Interviewer: How does a small helical protein cover a site where greasy side chains lie among charged and polar ones, without burying polar groups that have no partner? The target is an IS200/IS605 family transposase from Bacilli.

Target sequence: MYDFNFHLVFVTKYRKVIFTNEALRDDMKAILKQLAYDIHIQIEHLEVMPDHVHMMLSFPPNMTPSDVVKNLKGSAARLWFKQHPETKQLLYGGHLWSPSYFMSTIGNVSKDIVASYIESQMQKALKK

Starting minibinder: DDDEDLNPEEKKEKRELRALSKRMINLAAALGSVGIINQSEFMELFMLADDVALSDKKTAEKYKKEFAKIFYPKFKQLKEEIAQ

Predicted structure:
């Protein structure tokens, strides 16, 4: 049984610049590392930027990717506001993260496959 | 306060904008997966898609247009590379 490997990106709500210095970014890194340890997933790479998080994760196939993301984002927000309650006012109602996130498996795909995918989806999204 | 007490019509619009945002993110990620855009360009497109998710129907059209201005030339570049 092999672990799945993912890129995950999520952003602060309204793109608020919450993680303004290295100490604040380190606090969020520590929160995410402890949460990953507690739910038995591996962080292969973790970068906290002023307004977003970029992670590479691995976990067994019996874990649902969307549930992992919900758990990480929700638990991280609760712990963050406990440690940094002053940031809650910046976020208009106490949500640290935007609902948007990106998560994809790590791997190479052909340009032909990607172009076909884009052709099939582009009209629904962008309506030329 | 926040979005939790929206009426049914407002909730529907919010769901539709979130679905649109997800499609836009997937398009940007597709270009990133084959190296047509770098991480900085991906984040620019991702942030526009997030703006759609957090906006209203009228304002979302503005962000869609901004996204399209960046996205279409890059997709054209991908198609040109395939033709080579």

Designer: It has to match both shape and chemistry. The binder has three helices. Helix 2 lies against the target's strand residues V9, V11 and F102 and the nearby loops. Helix 3 follows the target's helical stretch from K111 to L126, and helix 1 reaches both regions. All the structures and binding effects here come from computation, with none measured.

Interviewer: Each variant is compared with the template, the best design so far. What does the binder mutation L78W do in helix 3?

Designer: It is predicted to impair binding severely. L78 rests against the target's K111 and A115, and tryptophan adds V114. Elsewhere, though, the binder's L31, V34 and F71 lose contact with the target's I118, K111 and L126, respectively. The bulky ring probably disturbs the fit of its neighbours.

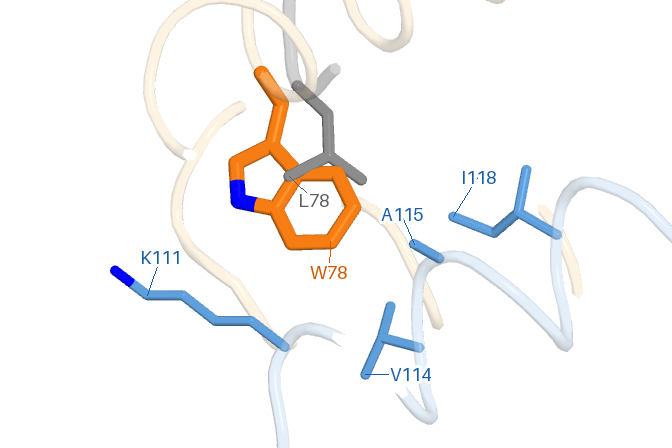
L78W beside target K111, V114, A115 and I118, with the old side chain gray, the new one orange and target residues blue. In every panel, a dashed line is a polar contact in that particular model; the text follows the consensus of the predictions, so the two can differ.

Interviewer: And I82V, near the end of that helix?

Designer: Predicted affinity is essentially unchanged. Valine touches the target's K111 and D112 just as isoleucine does, so the extra carbon seems dispensable. The template keeps I82.

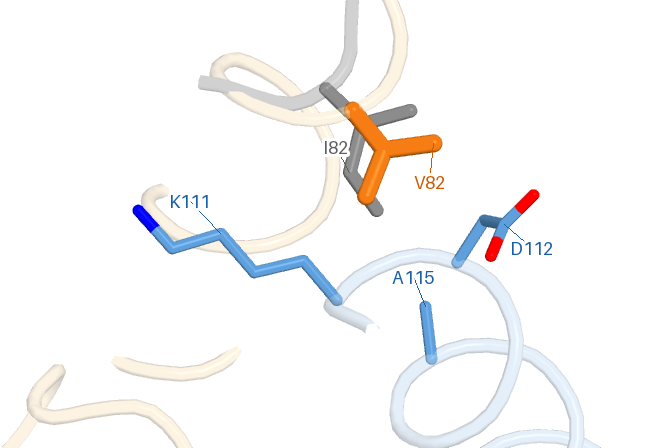
I82V with target K111, D112 and A115.

Interviewer: What about S33Y in helix 1?

Designer: That variant underperforms in silico. Serine only grazes the target's V114, whereas tyrosine lies against S104 and V109 and hydrogen bonds to S104 and the T105 backbone. Those gains don't explain the result, though new hydrogen bonds do not always repay the cost of displacing water.

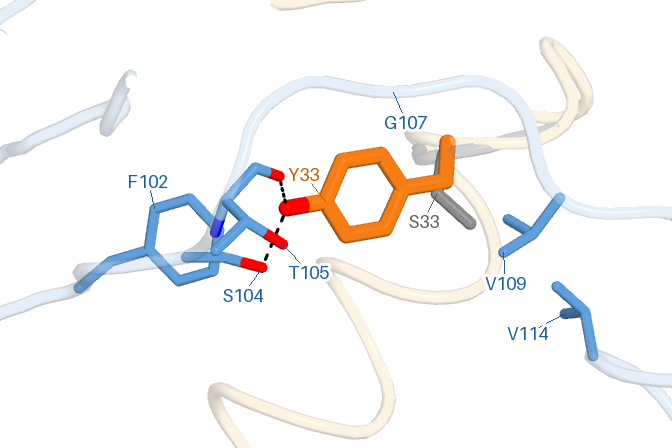
S33Y with target F102, S104, T105, G107, V109 and V114.

Interviewer: How does S21E fare, earlier in the same helix?

Designer: It is predicted to destabilize the complex. Both serine and glutamate make only faint contact with the target's S100, but the binder's D50 loses its packing against that residue. The longer, charged side chain may unsettle this region without finding a partner of its own.

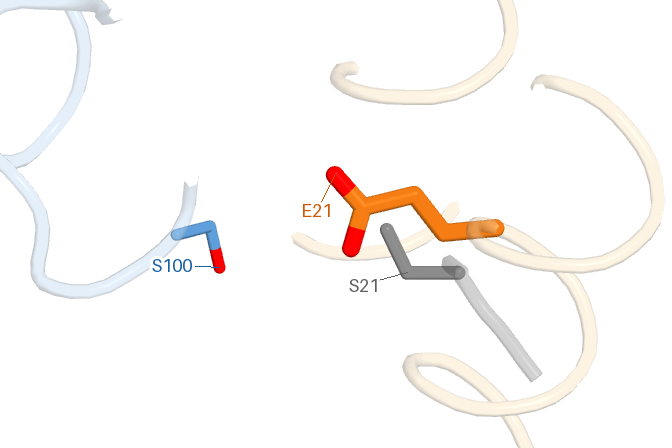
S21E with target S100.

Interviewer: What happens with F75L in helix 3?

Designer: Predicted affinity decreases. The phenylalanine ring spans the target's A115, I118, E119 and M122, while leucine reaches only I118 and M122. The binder's L27 also loses M122. Leucine is hydrophobic too, but apparently covers too little of this surface.

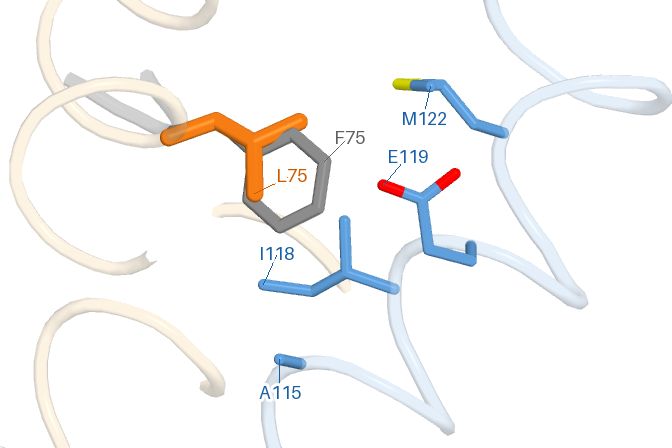
F75L with target A115, I118, E119 and M122.

Interviewer: Back in helix 1, what does S33P do?

Designer: It performs about as well as the template in silico and is not kept. A glancing contact with the target's V114 gives way to one with V109. Proline often disrupts helices, but this position, late in helix 1, seems to accommodate it. Perhaps a compact residue fits here more easily than tyrosine.

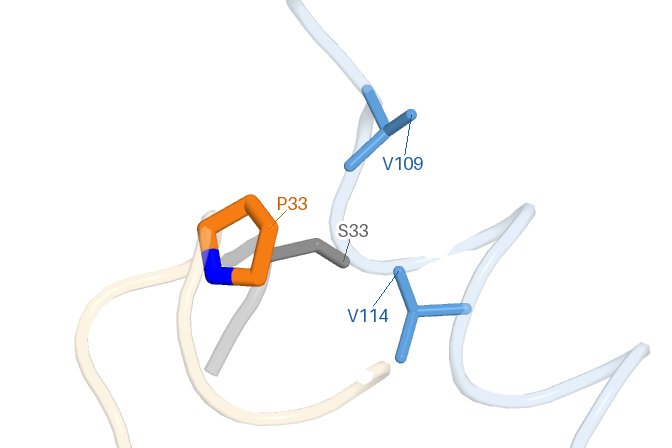
S33P with target V109 and V114.

Interviewer: And L54H in helix 2?

Designer: This mutation is predicted to impair binding. Leucine nestles against the target's loop residues K13 and Y14. Histidine loses Y14 and merely brushes K13, S98 and P99. A polar ring is probably a poor substitute against a tyrosine and the hydrocarbon part of a lysine.

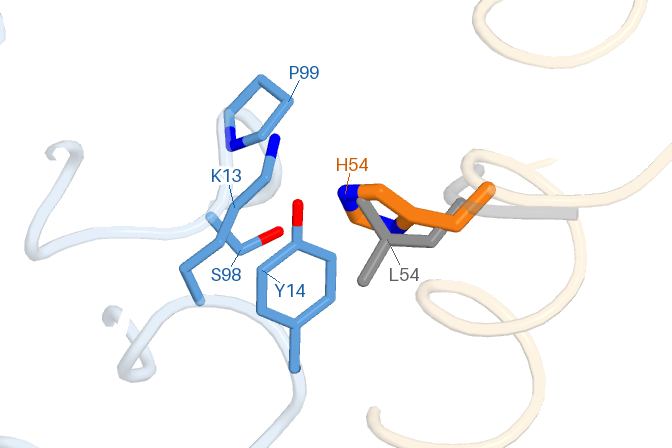
L54H with target K13, Y14, S98 and P99.

Interviewer: What comes of F75A?

Designer: The variant is inferior by the score. Alanine loses the target's A115 and E119 and scarcely reaches I118 and M122, while the binder's L27 comes away from L126. Together with the leucine result, this suggests the target's helix needs a broad side chain across it.

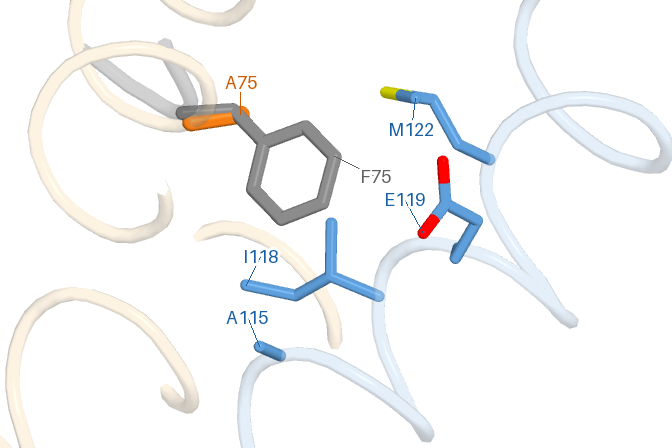
F75A with target A115, I118, E119 and M122.

Interviewer: How about V34Q in helix 1?

Designer: Predicted affinity falls. Glutamine keeps valine's contacts with the target's K111 and V114 and adds a hydrogen bond to the V109 backbone. The contacts alone don't account for the drop, but partly burying a flexible, polar side chain may cost more than that bond returns.

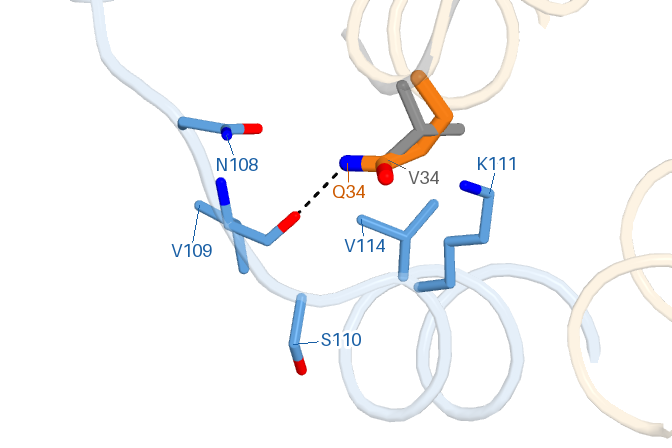
V34Q with target N108, V109, S110, K111 and V114.

Interviewer: What does F46Y do in helix 2?

Designer: It is predicted to leave binding much the same. Phenylalanine sits among the target's V9, V11, S100, Y101 and F102. Tyrosine keeps V9, V11 and Y101 and hydrogen bonds to S100, but loses F102, and the binder's D50 loses its packing against S100. Gains and losses plausibly cancel, and F46 stays.

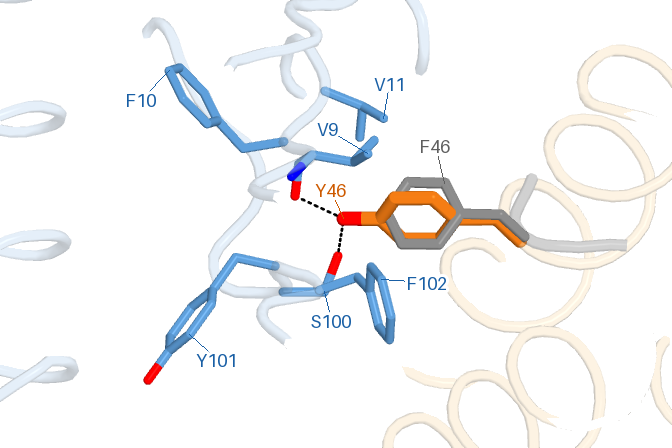
F46Y with target V9, F10, V11, S100, Y101 and F102.

Interviewer: And D50A, one turn further along?

Designer: It is predicted to destabilize the complex greatly. Aspartate hydrogen bonds to the target's S98 and S100, which alanine's methyl group cannot do. The variant's placement on the target is too uncertain to describe new contacts. I infer that the carboxylate helps hold helix 2 in position on this loop.

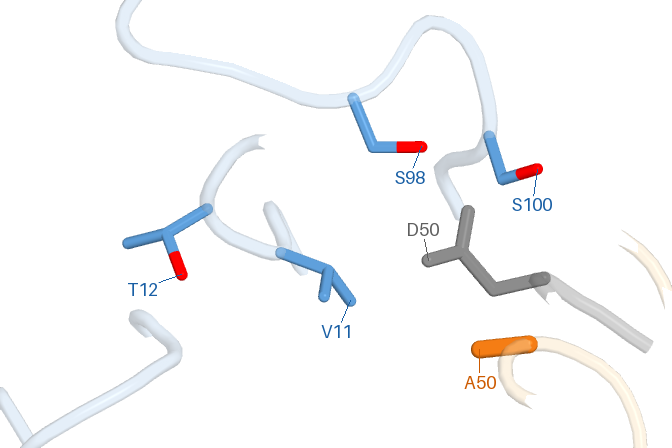
D50A with target V11, T12, S98 and S100.

Interviewer: What about M47F, in the same helix?

Designer: This one is predicted to improve binding, and it becomes the template. Methionine touches the target's V11, R15 and H52. Phenylalanine keeps V11 and R15 and exchanges H52 for the target's D51. The binder's own D51 loses its salt bridge to R15, yet the variant still comes out ahead. A rigid, flat ring may suit the valine and arginine better than a flexible chain does.

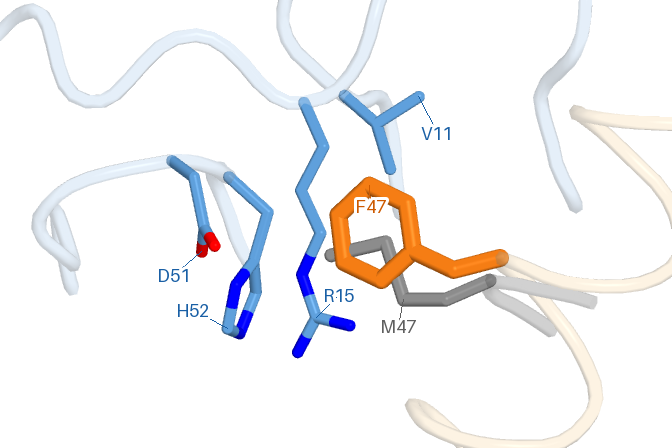
M47F with target V11, R15, D51 and H52.

Interviewer: With F47 in place, what does S21R do?

Designer: Predicted affinity decreases sharply. Like serine, arginine hardly meets the target's S100. Meanwhile the binder's R18 loses the target's P99, and its F46 loses S100 and Y101. Since glutamate also does poorly here, the likely trouble is a long, charged side chain of either sign beside this loop.

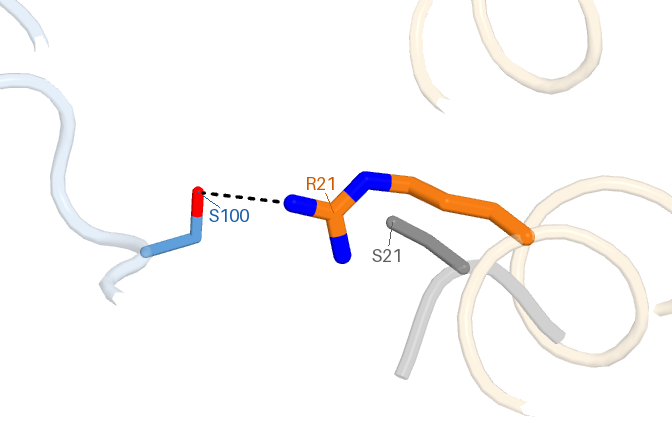
S21R with target S100.

Interviewer: How does V34E compare?

Designer: It underperforms the template in silico. Glutamate still lies against the target's K111 and V114, but forms no salt bridge with the lysine, and the binder's F71 loses the target's L126. Taken with glutamine, this suggests the spot prefers a compact, nonpolar residue.

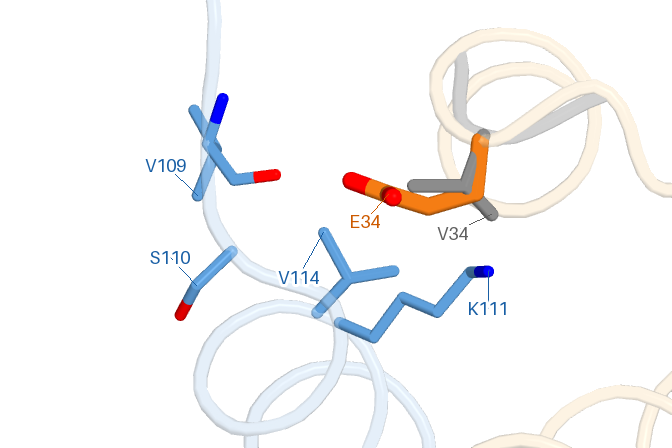
V34E with target V109, S110, K111 and V114.

Interviewer: And A29G in helix 1?

Designer: The mutation is predicted to stabilize the complex, so it joins F47 in the template. Alanine's methyl group presses against the target's F102, which glycine only skims, and the binder's F42 gains contact with the target's V9. Glycine usually costs helix stability, but removing the methyl may let the surrounding residues settle more closely onto the strands.

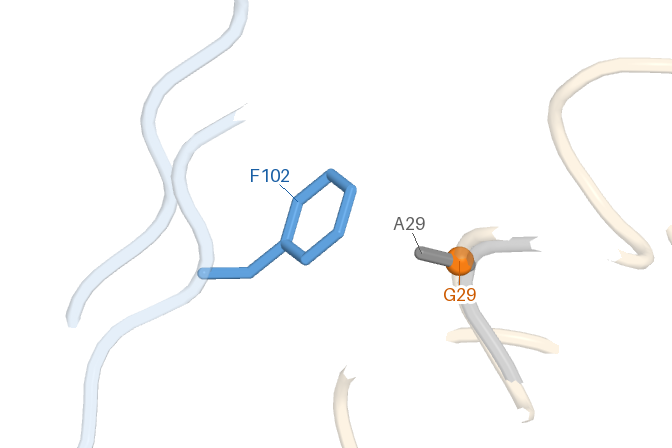
A29G with target F102.

Interviewer: What does L20M do in that helix?

Designer: Predicted affinity holds about level. Leucine sits against the target's A125, and methionine makes only marginal contact with it. That contact appears to contribute little, and the template retains L20.

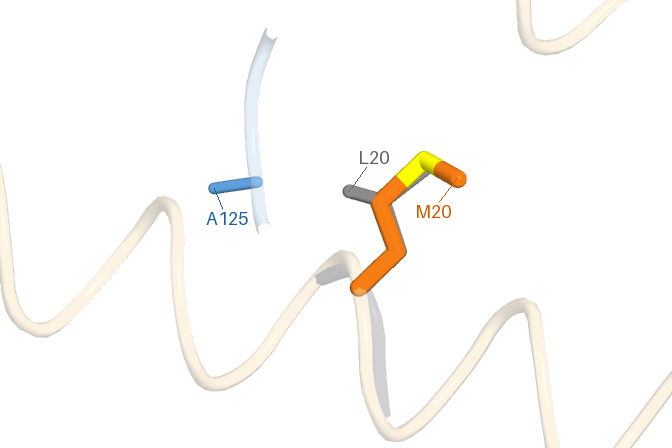
L20M with target A125.

Interviewer: How does N26W fare, also in helix 1?

Designer: By the score, it is inferior to the template. Asparagine lies just within reach of the target's F102 and Y117, and tryptophan engages them no more closely despite its size. The contacts offer no clear reason for the decline.

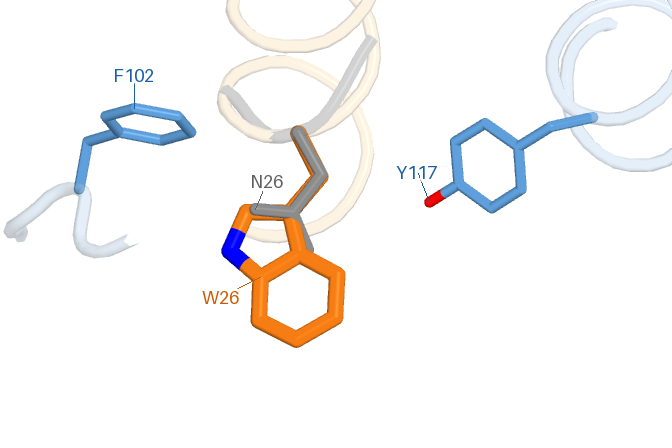
N26W with target F102 and Y117.

Interviewer: Which design is best overall?

Designer: The one carrying A29G/M47F, which far outperforms the starting design in silico. Its interface is predicted with confidence, and also shows a salt bridge from binder D2 to target K13 and a hydrogen bond from binder Q39 to target H54.

Final sequence: DDDEDLNPEEKKEKRELRALSKRMINLAGALGSVGIINQSEFMELFFLADDVALSDKKTAEKYKKEFAKIFYPKFKQLKEEIAQ

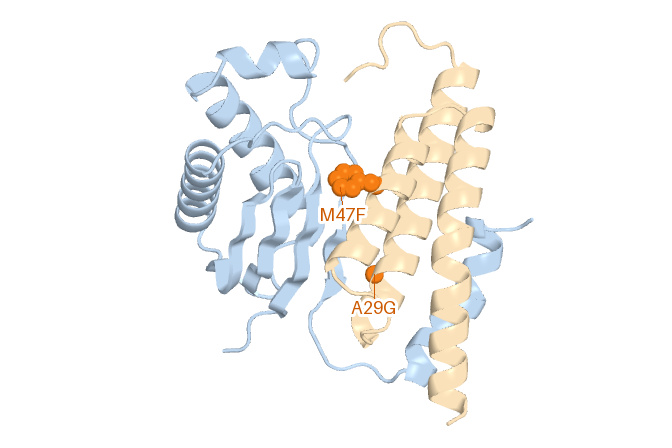
The final complex, with the target pale blue, the binder pale orange and the residues changed from the start as orange spheres.

Interviewer: So what does this target want from a binder?

Designer: The predictions favor hydrophobic cover on both regions, with a well-placed polar anchor. Along helix 2, that means aspartate at binder position 50 for the target's S98 and S100, phenylalanine or tyrosine at 46 over V9 and V11, phenylalanine at 47 against V11 and R15, and leucine at 54 beside Y14.

Against the target's helix, they favor phenylalanine at binder position 75, leucine over tryptophan at 78, and valine at 34. The binder's L27, F71 and Y72 complete the modelled patch over the target's I118, M122 and L126, though no variant tests them. Binder positions 20 and 82 tolerate the conservative swaps tried.

Near the target's F102 and S100, small residues are favored, with glycine at binder position 29 and serine at 21. The predictions argue against removing the carboxylate at 50, shrinking 75, putting long charged side chains at 21 or polar ones at 34 and 54, and adding large aromatic rings at 26, 33 or 78, even where these offer extra contacts.